# A helical minibinder against a Crp/Fnr regulator

The starting design is a 66-residue minibinder whose two helices lie against a mostly helical surface of its target, a Crp/Fnr family transcriptional regulator from Acidithiobacillus.

Target sequence: MERLRRTEIFSVWSDEDLSHLFKGARVLEMSVGQILFLEGDAATAFYFLLDGQVKLVTSAADGHEKIVDILQGGDLFAEAVAFLGYRYPVQAIAAMPSRVLEIPLTIFLVTLQQHQELMLQMLGRLSLRLRHLIMELRHLTVESADQRVVGYLLELCPSGNSPVSLLLPAKKAMIAARLGLTPETFSRVLKRLREEHLITVEKLKIYIHRPSALRQWAKEDR

Starting binder: RWEEIFRIFARIYEILAELQGLDAALDRQEETGDDSAEATRNRERVRALREEYERLRREVDRLRRQ

Computed backbone of the complex, before any changes:
């Protein structure tokens, strides 16, 4: 019970709701190589790995096995099937002797249906997990701090390539937060733009001398 | 409302799965400096999913205030 509460989606569940869930749950013992479920099977349960190791695999187009994930004790898995159409998207195989807690989807869904506030709390927790993944992937996108700042400034401009003066609509800290930057990073980009003679800054006014040059500057590797 | 909340759950799980599948491809494309059409489409896909996440987050906030 306490180990399951350490997972994100069960962290907000009461002892009473968890106890009800456990009434339908059972422990399964798995030998090495034992298959828990096949890709495409109709899903009736999801699982919590008590100890051991489970690999999640899918078939590649060439017929080879592709490992999607390797799970350790304490990992919840396959819970997404409750929301995604009740078919397992991968195969689960024990990579070593393992024990799993099997949790029936029906009891889980009935509990959620009776407690809409619990669903909203769980949704909040899941949203935070997605936010963290997106933040981890940010360094893999093409947009640099330079590109974000320049893009923002150009969005405030009238169309065209003529010199333009614009007034920032908020304090630097608020704009930086909107762009996913620290105030210090935002200021450093503005300083670089000033040093390159692309802009002139006077309090909240920014003069953009040549918008086309500013756009080109943001594309350069630095 | 149950159906609206359920739909948002489903969409978040779909985004999570798609981002996890893109993660390894994007790491390799950045390491090699790959500028192919596929690499560009993958980066654009991450941007689109991020925008959808921001929209969903606002929808969650609205539901939690009700």
């Amino acid at each position: 019970m306490e180990r399951l509460r350490r997972t994100e989606i069960f962290s907000v569940w009461s002892d009473e709701d968890l106890s009800h869930l456990f009434k339908g749950a059972r422990v399964l013992e798995m030998s090495v190589g034992q298959i828990l479920f096949l890709e495409g099977d109709a899903a009736t349960a999801f699982y919590f790995l008590l100890d051991g190791q489970v690999k999640l695999v899918t078939s590649a187009a060439d017929g080879h096995e592709k490992i999607v994930d390797i799970l350790q004790g304490g990992d919840l898995f396959a819970e997404a099937v409750a929301f995604l159409g009740y078919r397992y998207p991968v195969q689960a195989i024990a990579a070593m002797p393992s024990r799993v807690l099997e949790i029936p989807l029906t009891i889980f869904l009935v509990t959620l249906q009776q407690h809409q506030e619990l669903m909203l709390q769980m949704l909040g927790r899941l949203s935070l997990r997605l936010r963290h993944l997106i933040m981890e992937l940010r360094h893999l996108t093409v947009e640099s701090a330079d590109q974000r700042v320049v893009g923002y400034l150009l969005e405030l401009c009238p169309s065209g390539n003529s010199p333009v003066s614009l007034l920032l609509p908020a304090k630097k800290a608020m704009i930086a937060a909107r762009l996913g930057l620290t105030p210090e990073t935002f200021s450093r980009v503005l300083k670089r733009l000033r040093e390159e003679h692309l802009i002139t800054v006077e309090k909240l006014k920014i003069y953009i001398h040549r918008p086309s040059a500013l756009r080109q500057w943001a594309k350069e590797d630095r | 409302r149950w159906e609206e909340i359920f739909r948002i759950f489903a969409r978040i799980y779909e985004i999570l799965a798609e981002l996890q599948g893109l993660d390894a491809a994007l790491d390799r494309q950045e390491e090699t400096g790959d500028d192919s059409a596929e690499a560009t489409r993958n980066r654009e896909r991450v941007r689109a999913l991020r925008e959808e996440y921001e929209r969903l987050r606002r929808e969650v906030d609205r539901l939690r205030r009700q």

Helix 1 supplies most of the interface. Its Trp2, Phe6, Phe9 and Tyr13 cover a hydrophobic patch around target Phe83, Met119 and Leu126, while later residues follow the target's leucines from Leu130 to Leu140. Helix 2 adds Arg50 and Tyr53 beside target Ile134. All structures and outcomes here come from computational predictions of the interface, not from measurements.

## The middle of the interface and its flanks

How does Y13L+D27Y compare with the starting design? It probably underperforms. Binder Tyr13 hydrogen-bonds to target Glu79 and rests against Ala80, Phe83, Leu84 and Leu126, whereas binder Asp27 only grazes target Leu140. The mutant cannot be placed reliably, and neither mutation can be blamed alone. The start remains the current lead.

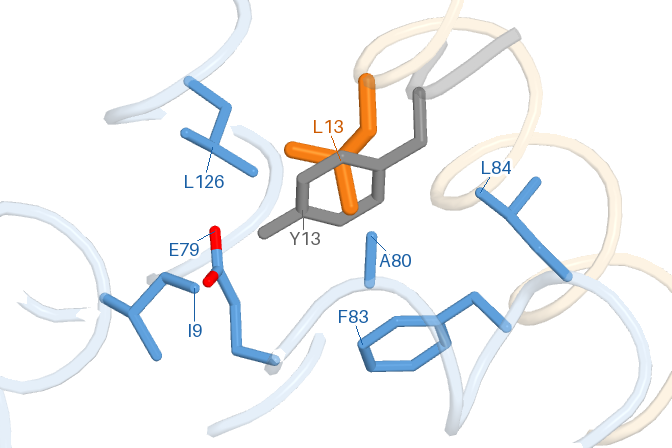
Y13L near target Glu79, Phe83 and Leu126, with the old side chain gray, the new one orange and target residues blue. The close-ups each come from a single predicted structure, whose polar contacts are dashed; the description keeps to bonds found in a majority of the models.

Is E30D+Y53K predicted to bind more tightly than the current lead? No, far less tightly. Binder Glu30 touches target Leu140, while binder Tyr53 hydrogen-bonds to the backbone of target Ser127 and covers Leu130, Arg131 and Ile134. No dependable pose emerges. Trading a ring for a positive charge beside Arg131 may be costly, though the shorter Asp30 could contribute.

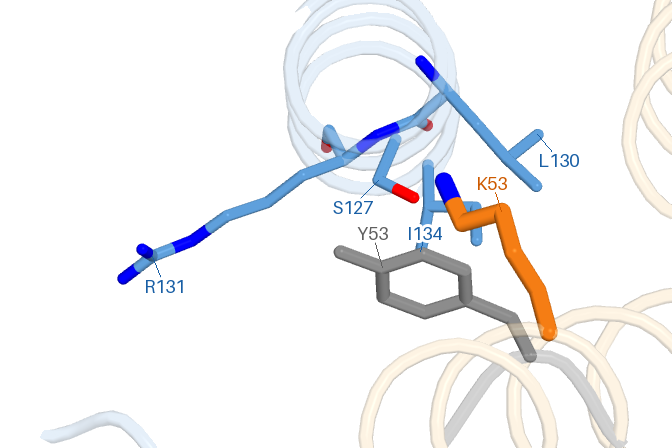
Y53K overlaid on the earlier pose, beside target Ser127, Leu130, Arg131 and Ile134.

Should you expect I12M+R47L to boost binding? Yes, a large boost is predicted. Binder Met12 keeps isoleucine's contacts with target Leu126 and Leu130 and adds Ser127. On helix 2, Arg47 has no steady partner, but Leu47 meets target Thr141 and Val142. Binder Tyr53 also gains packing and a further hydrogen bond with Ser127, while binder Tyr13 loses its bond to target Glu79. Broader packing plausibly explains the pair's gain, and both mutations enter the current lead.

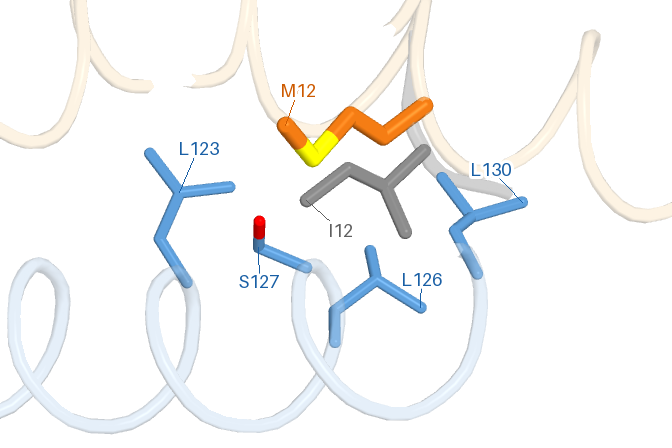
I12M beside target Leu126, Ser127 and Leu130.

## Around the aromatic patch

Would Y13M make predicted binding worse or better? Neither. Binder Met13 keeps target Glu79 and Leu126 and reaches target Ile9, but gives up the ring's contacts with Ala80, Phe83 and Leu84. Gains and losses may cancel, and the current lead keeps tyrosine.

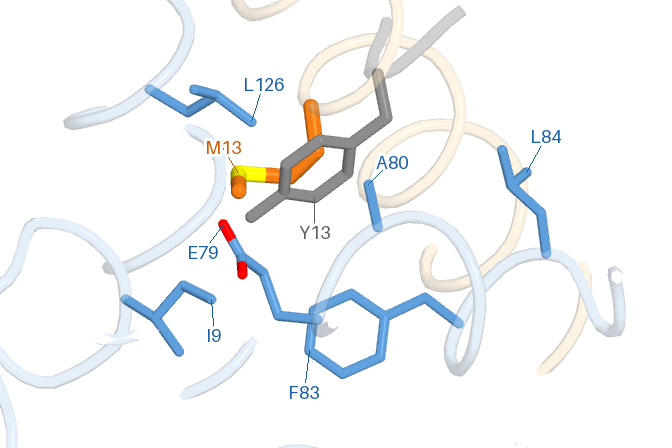
Y13M among target Ile9, Glu79, Phe83 and Leu126.

How does I5F measure up to the current lead? It probably matches it, and is not kept. Early in helix 1, either side chain lies against target Met119 and Leu120. The ring adds Leu123, but binder Phe6 loses Met119, suggesting that packing is merely redistributed.

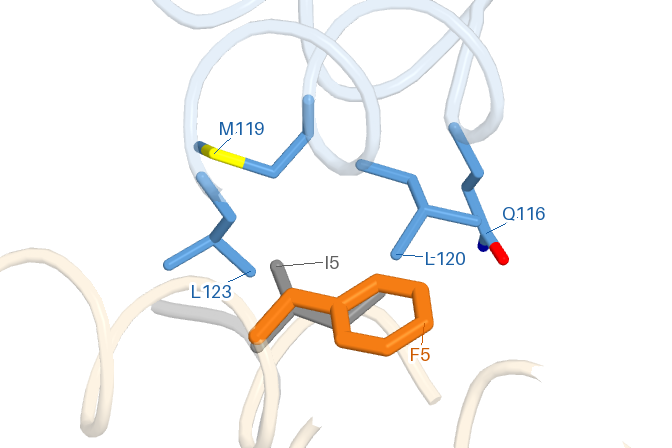
I5F beside target Met119, Leu120 and Leu123.

Does E14L+R64Y bind more tightly in the model? No, about as tightly. Binder Glu14 rests on target Leu84, which Leu14 only brushes, and binder position 64 meets target Leu120 either way. Binder Phe6 gains contacts while Ile5, Ile8 and Met12 shed some. Neither mutation is retained.

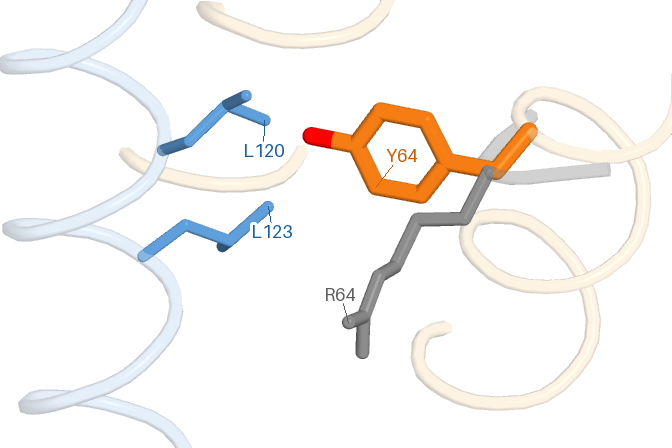
R64Y near target Leu120 and Leu123, with the old binder overlaid on the new pose.

Is W2R+A10R likely to boost binding? No, expect a steep decline. Binder Trp2 lies against target Leu112, Gln113, Gln116 and Met119, and binder Ala10 against target Phe83. The mutant has no trustworthy pose. Long, charged side chains presumably suit this largely nonpolar surface poorly, though their separate effects are unknown.

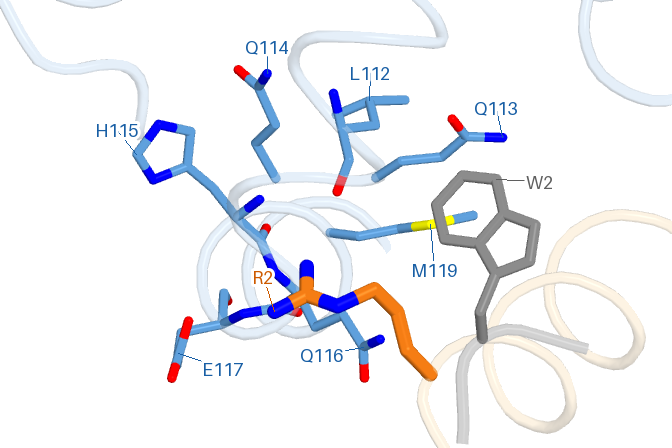
W2R overlaid on the earlier pose, near target Leu112, Gln113, Gln116 and Met119.

Would Y13T make this a worse binder or a better one? Worse, by prediction. Binder Tyr13 spans target Glu79, Ala80, Phe83, Leu84 and Leu126, whereas threonine scarcely reaches Leu126. It seems too short for the space, and its branched shape is less favorable in a helix.

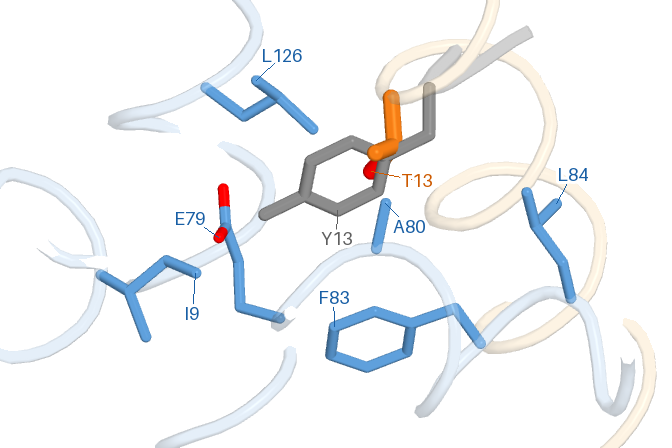
Y13T with target Glu79, Phe83, Leu84 and Leu126.

## Along the target's leucine-rich helix

How does R50K fare against the current lead? It probably performs about the same, so arginine stays. Both side chains reach from helix 2 to target Ile134, and lysine sits near the like charge of target Arg138. Their similar hydrocarbon stems may do the same job.

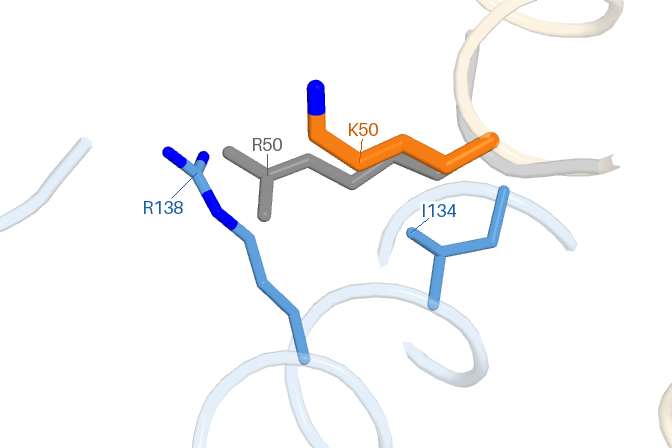
R50K beside target Ile134 and Arg138, with the old binder overlaid on the new pose.

Is F9Y expected to bind more tightly? No, much less tightly. Binder Phe9 nestles among target Phe83, Met119, Met122, Leu123 and Leu126. The mutant's placement is uncertain, but its only addition is a hydroxyl, for which this greasy pocket probably offers neither room nor a hydrogen-bond partner.

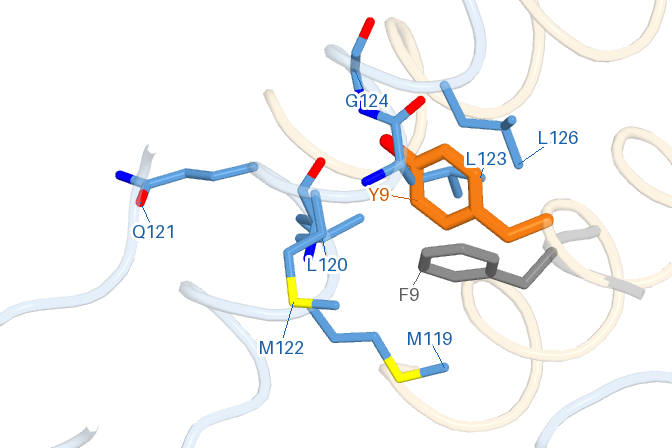
F9Y overlaid on the earlier pose, among target Met119, Met122, Leu123 and Leu126.

Should you expect a boost from R50Y+Y53M? No, a decline is predicted. Binder Tyr50 keeps target Ile134 and adds Arg138. Binder Met53 still covers target Leu130, Arg131 and Ile134, but loses tyrosine's packing and hydrogen bonds at Ser127. That loss is a plausible cause, although neither mutation is tested alone.

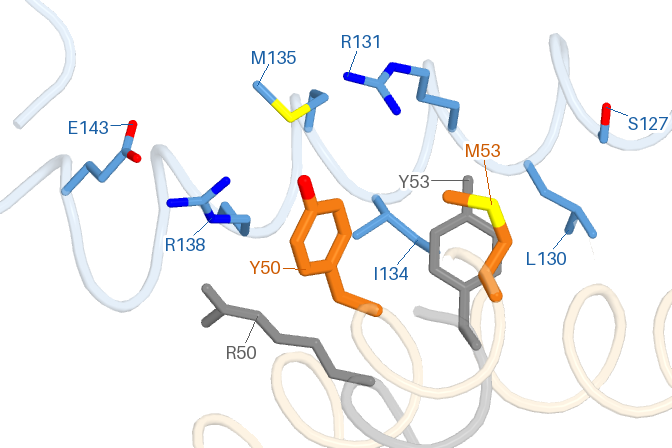
R50Y+Y53M beside target Ser127, Arg131, Ile134 and Arg138.

Would D23N make modelled binding worse or better? Worse. In helix 1, aspartate and asparagine both lean on target Leu137, and binder Tyr13 even regains its hydrogen bond to target Glu79. The contacts do not explain the decline.

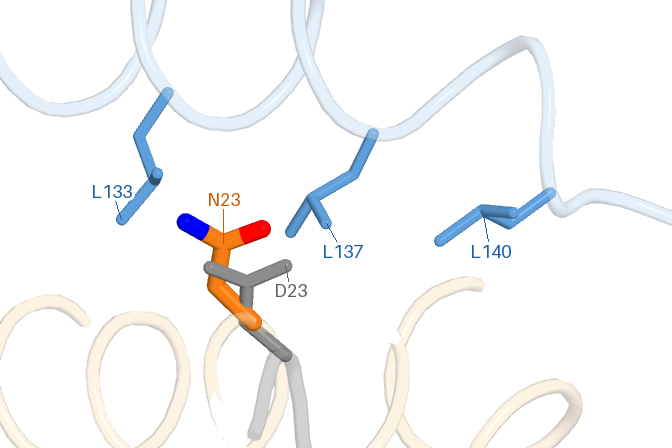
D23N near target Leu133, Leu137 and Leu140.

How does D23A compare with the current lead? It probably outperforms it, and is carried forward. Binder Ala23 touches target Leu137 just as aspartate does. Being small, nonpolar and helix-friendly, alanine may suit this leucine better than either aspartate or asparagine.

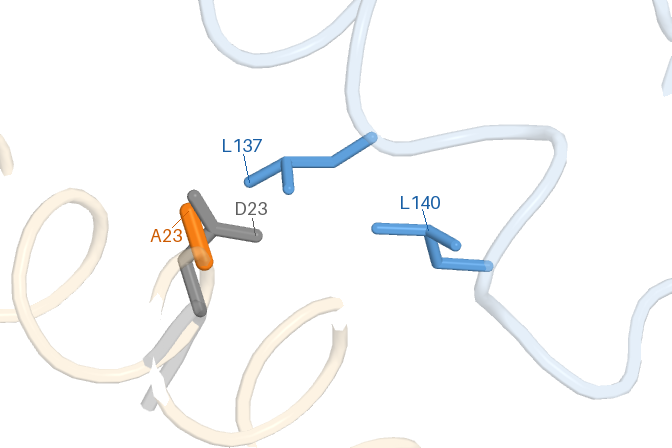
D23A beside target Leu137 and Leu140.

## The Phe83 patch and the ends of the interface

With Ala23 in place, is Y13M predicted to tighten binding? Yes, and it joins the current lead. Binder Met13 keeps tyrosine's contacts with target Ala80, Phe83 and Leu84 and lets go of Leu126, roughly the reverse of its behavior alongside Asp23. This nonpolar seat may account for the gain, though the contacts do not show how distant position 23 influences it.

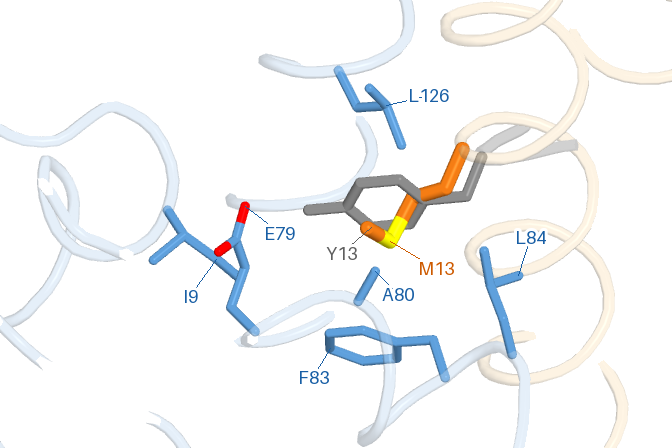
Y13M with target Ala80, Phe83, Leu84 and Leu126.

Should F6I+E14K be expected to boost binding? No, expect a decline. Binder Ile6 keeps target Phe83 but exchanges Leu109 for Met119, while binder Lys14 meets target Leu84 as glutamate does. The lost ring, the reversed charge or both could be responsible.

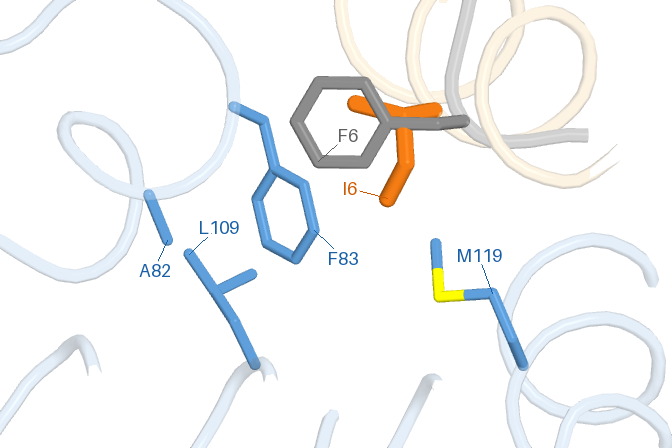
F6I among target Phe83, Leu109 and Met119.

Would E30L+L63I make predicted binding worse or better? Neither, so the current lead stands. Binder Leu30 only skims target Leu140, where Glu30 makes fuller contact, and binder position 63 hardly reaches target Leu120 either way. Binder Arg64 gains a hydrogen bond to the target's backbone as binder Arg43 loses one, perhaps an even trade.

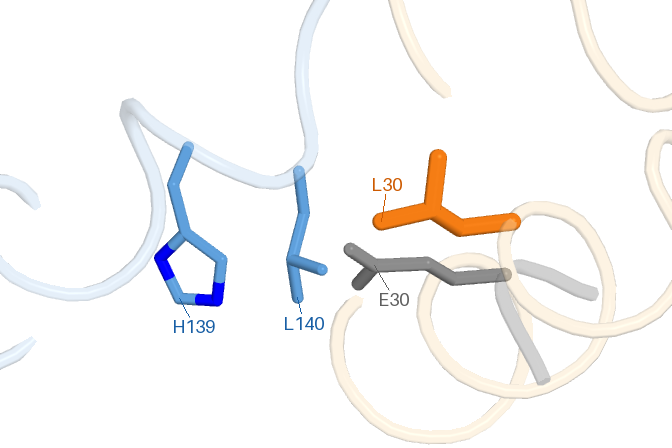
E30L beside target His139 and Leu140.

How does R1Y+F6V fare against the current lead? It probably underperforms by a wide margin. Binder position 1 makes only glancing contact near target Gln116 with either residue. Binder Phe6 sits against target Phe83 and Leu109, whereas Val6 merely brushes Phe83 and Met119. Lost bulk at position 6 seems the likelier cause, though it is not isolated.

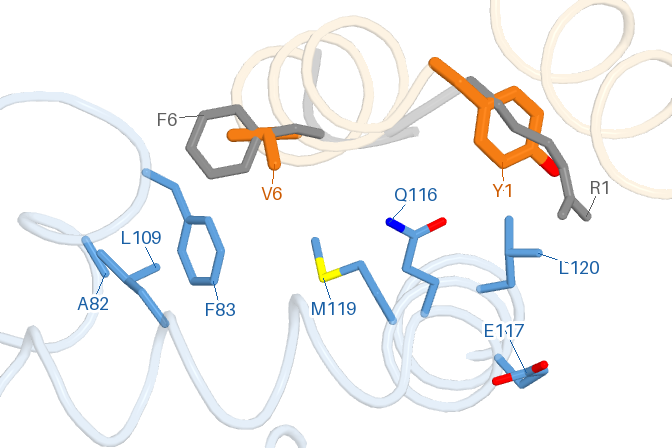
R1Y+F6V with target Phe83, Leu109, Gln116 and Met119.

## What the target wants from a binder

The best design overall carries I12M+Y13M+D23A+R47L. It has a confidently modelled interface and is predicted to bind far better than the start.

Final binder: RWEEIFRIFARMMEILAELQGLAAALDRQEETGDDSAEATRNRERVLALREEYERLRREVDRLRRQ

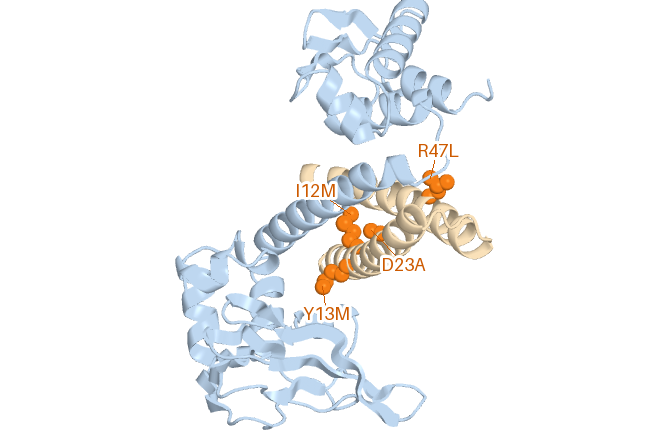
The final complex, with the target pale blue, the binder pale orange and the side chains of I12M+Y13M+D23A+R47L as orange spheres.

The predictions favor a long nonpolar face on helix 1. Binder Trp2, Phe6 and Phe9 supply aromatic bulk around target Phe83 and Met119, with the clearest evidence for Phe9. Flexible methionine suits binder position 13, at least alongside Ala23, which itself suits target Leu137. Binder Met12 and Leu47 are favored as a pair, extending packing to target Ser127 and the loop at Thr141. On helix 2, Tyr53 appears valuable for combining ring packing with hydrogen bonds to Ser127.

The predictions disfavor a hydroxyl on the binder's ring at position 9, threonine at 13, and aspartate or asparagine at 23. Paired mutations also caution, less directly, against arginines at 2 and 10, smaller branched residues at 6, and replacing Tyr53. Extra hydrophobic surface at positions 5, 14, 30 and 64 brings no predicted gain in the combinations tried.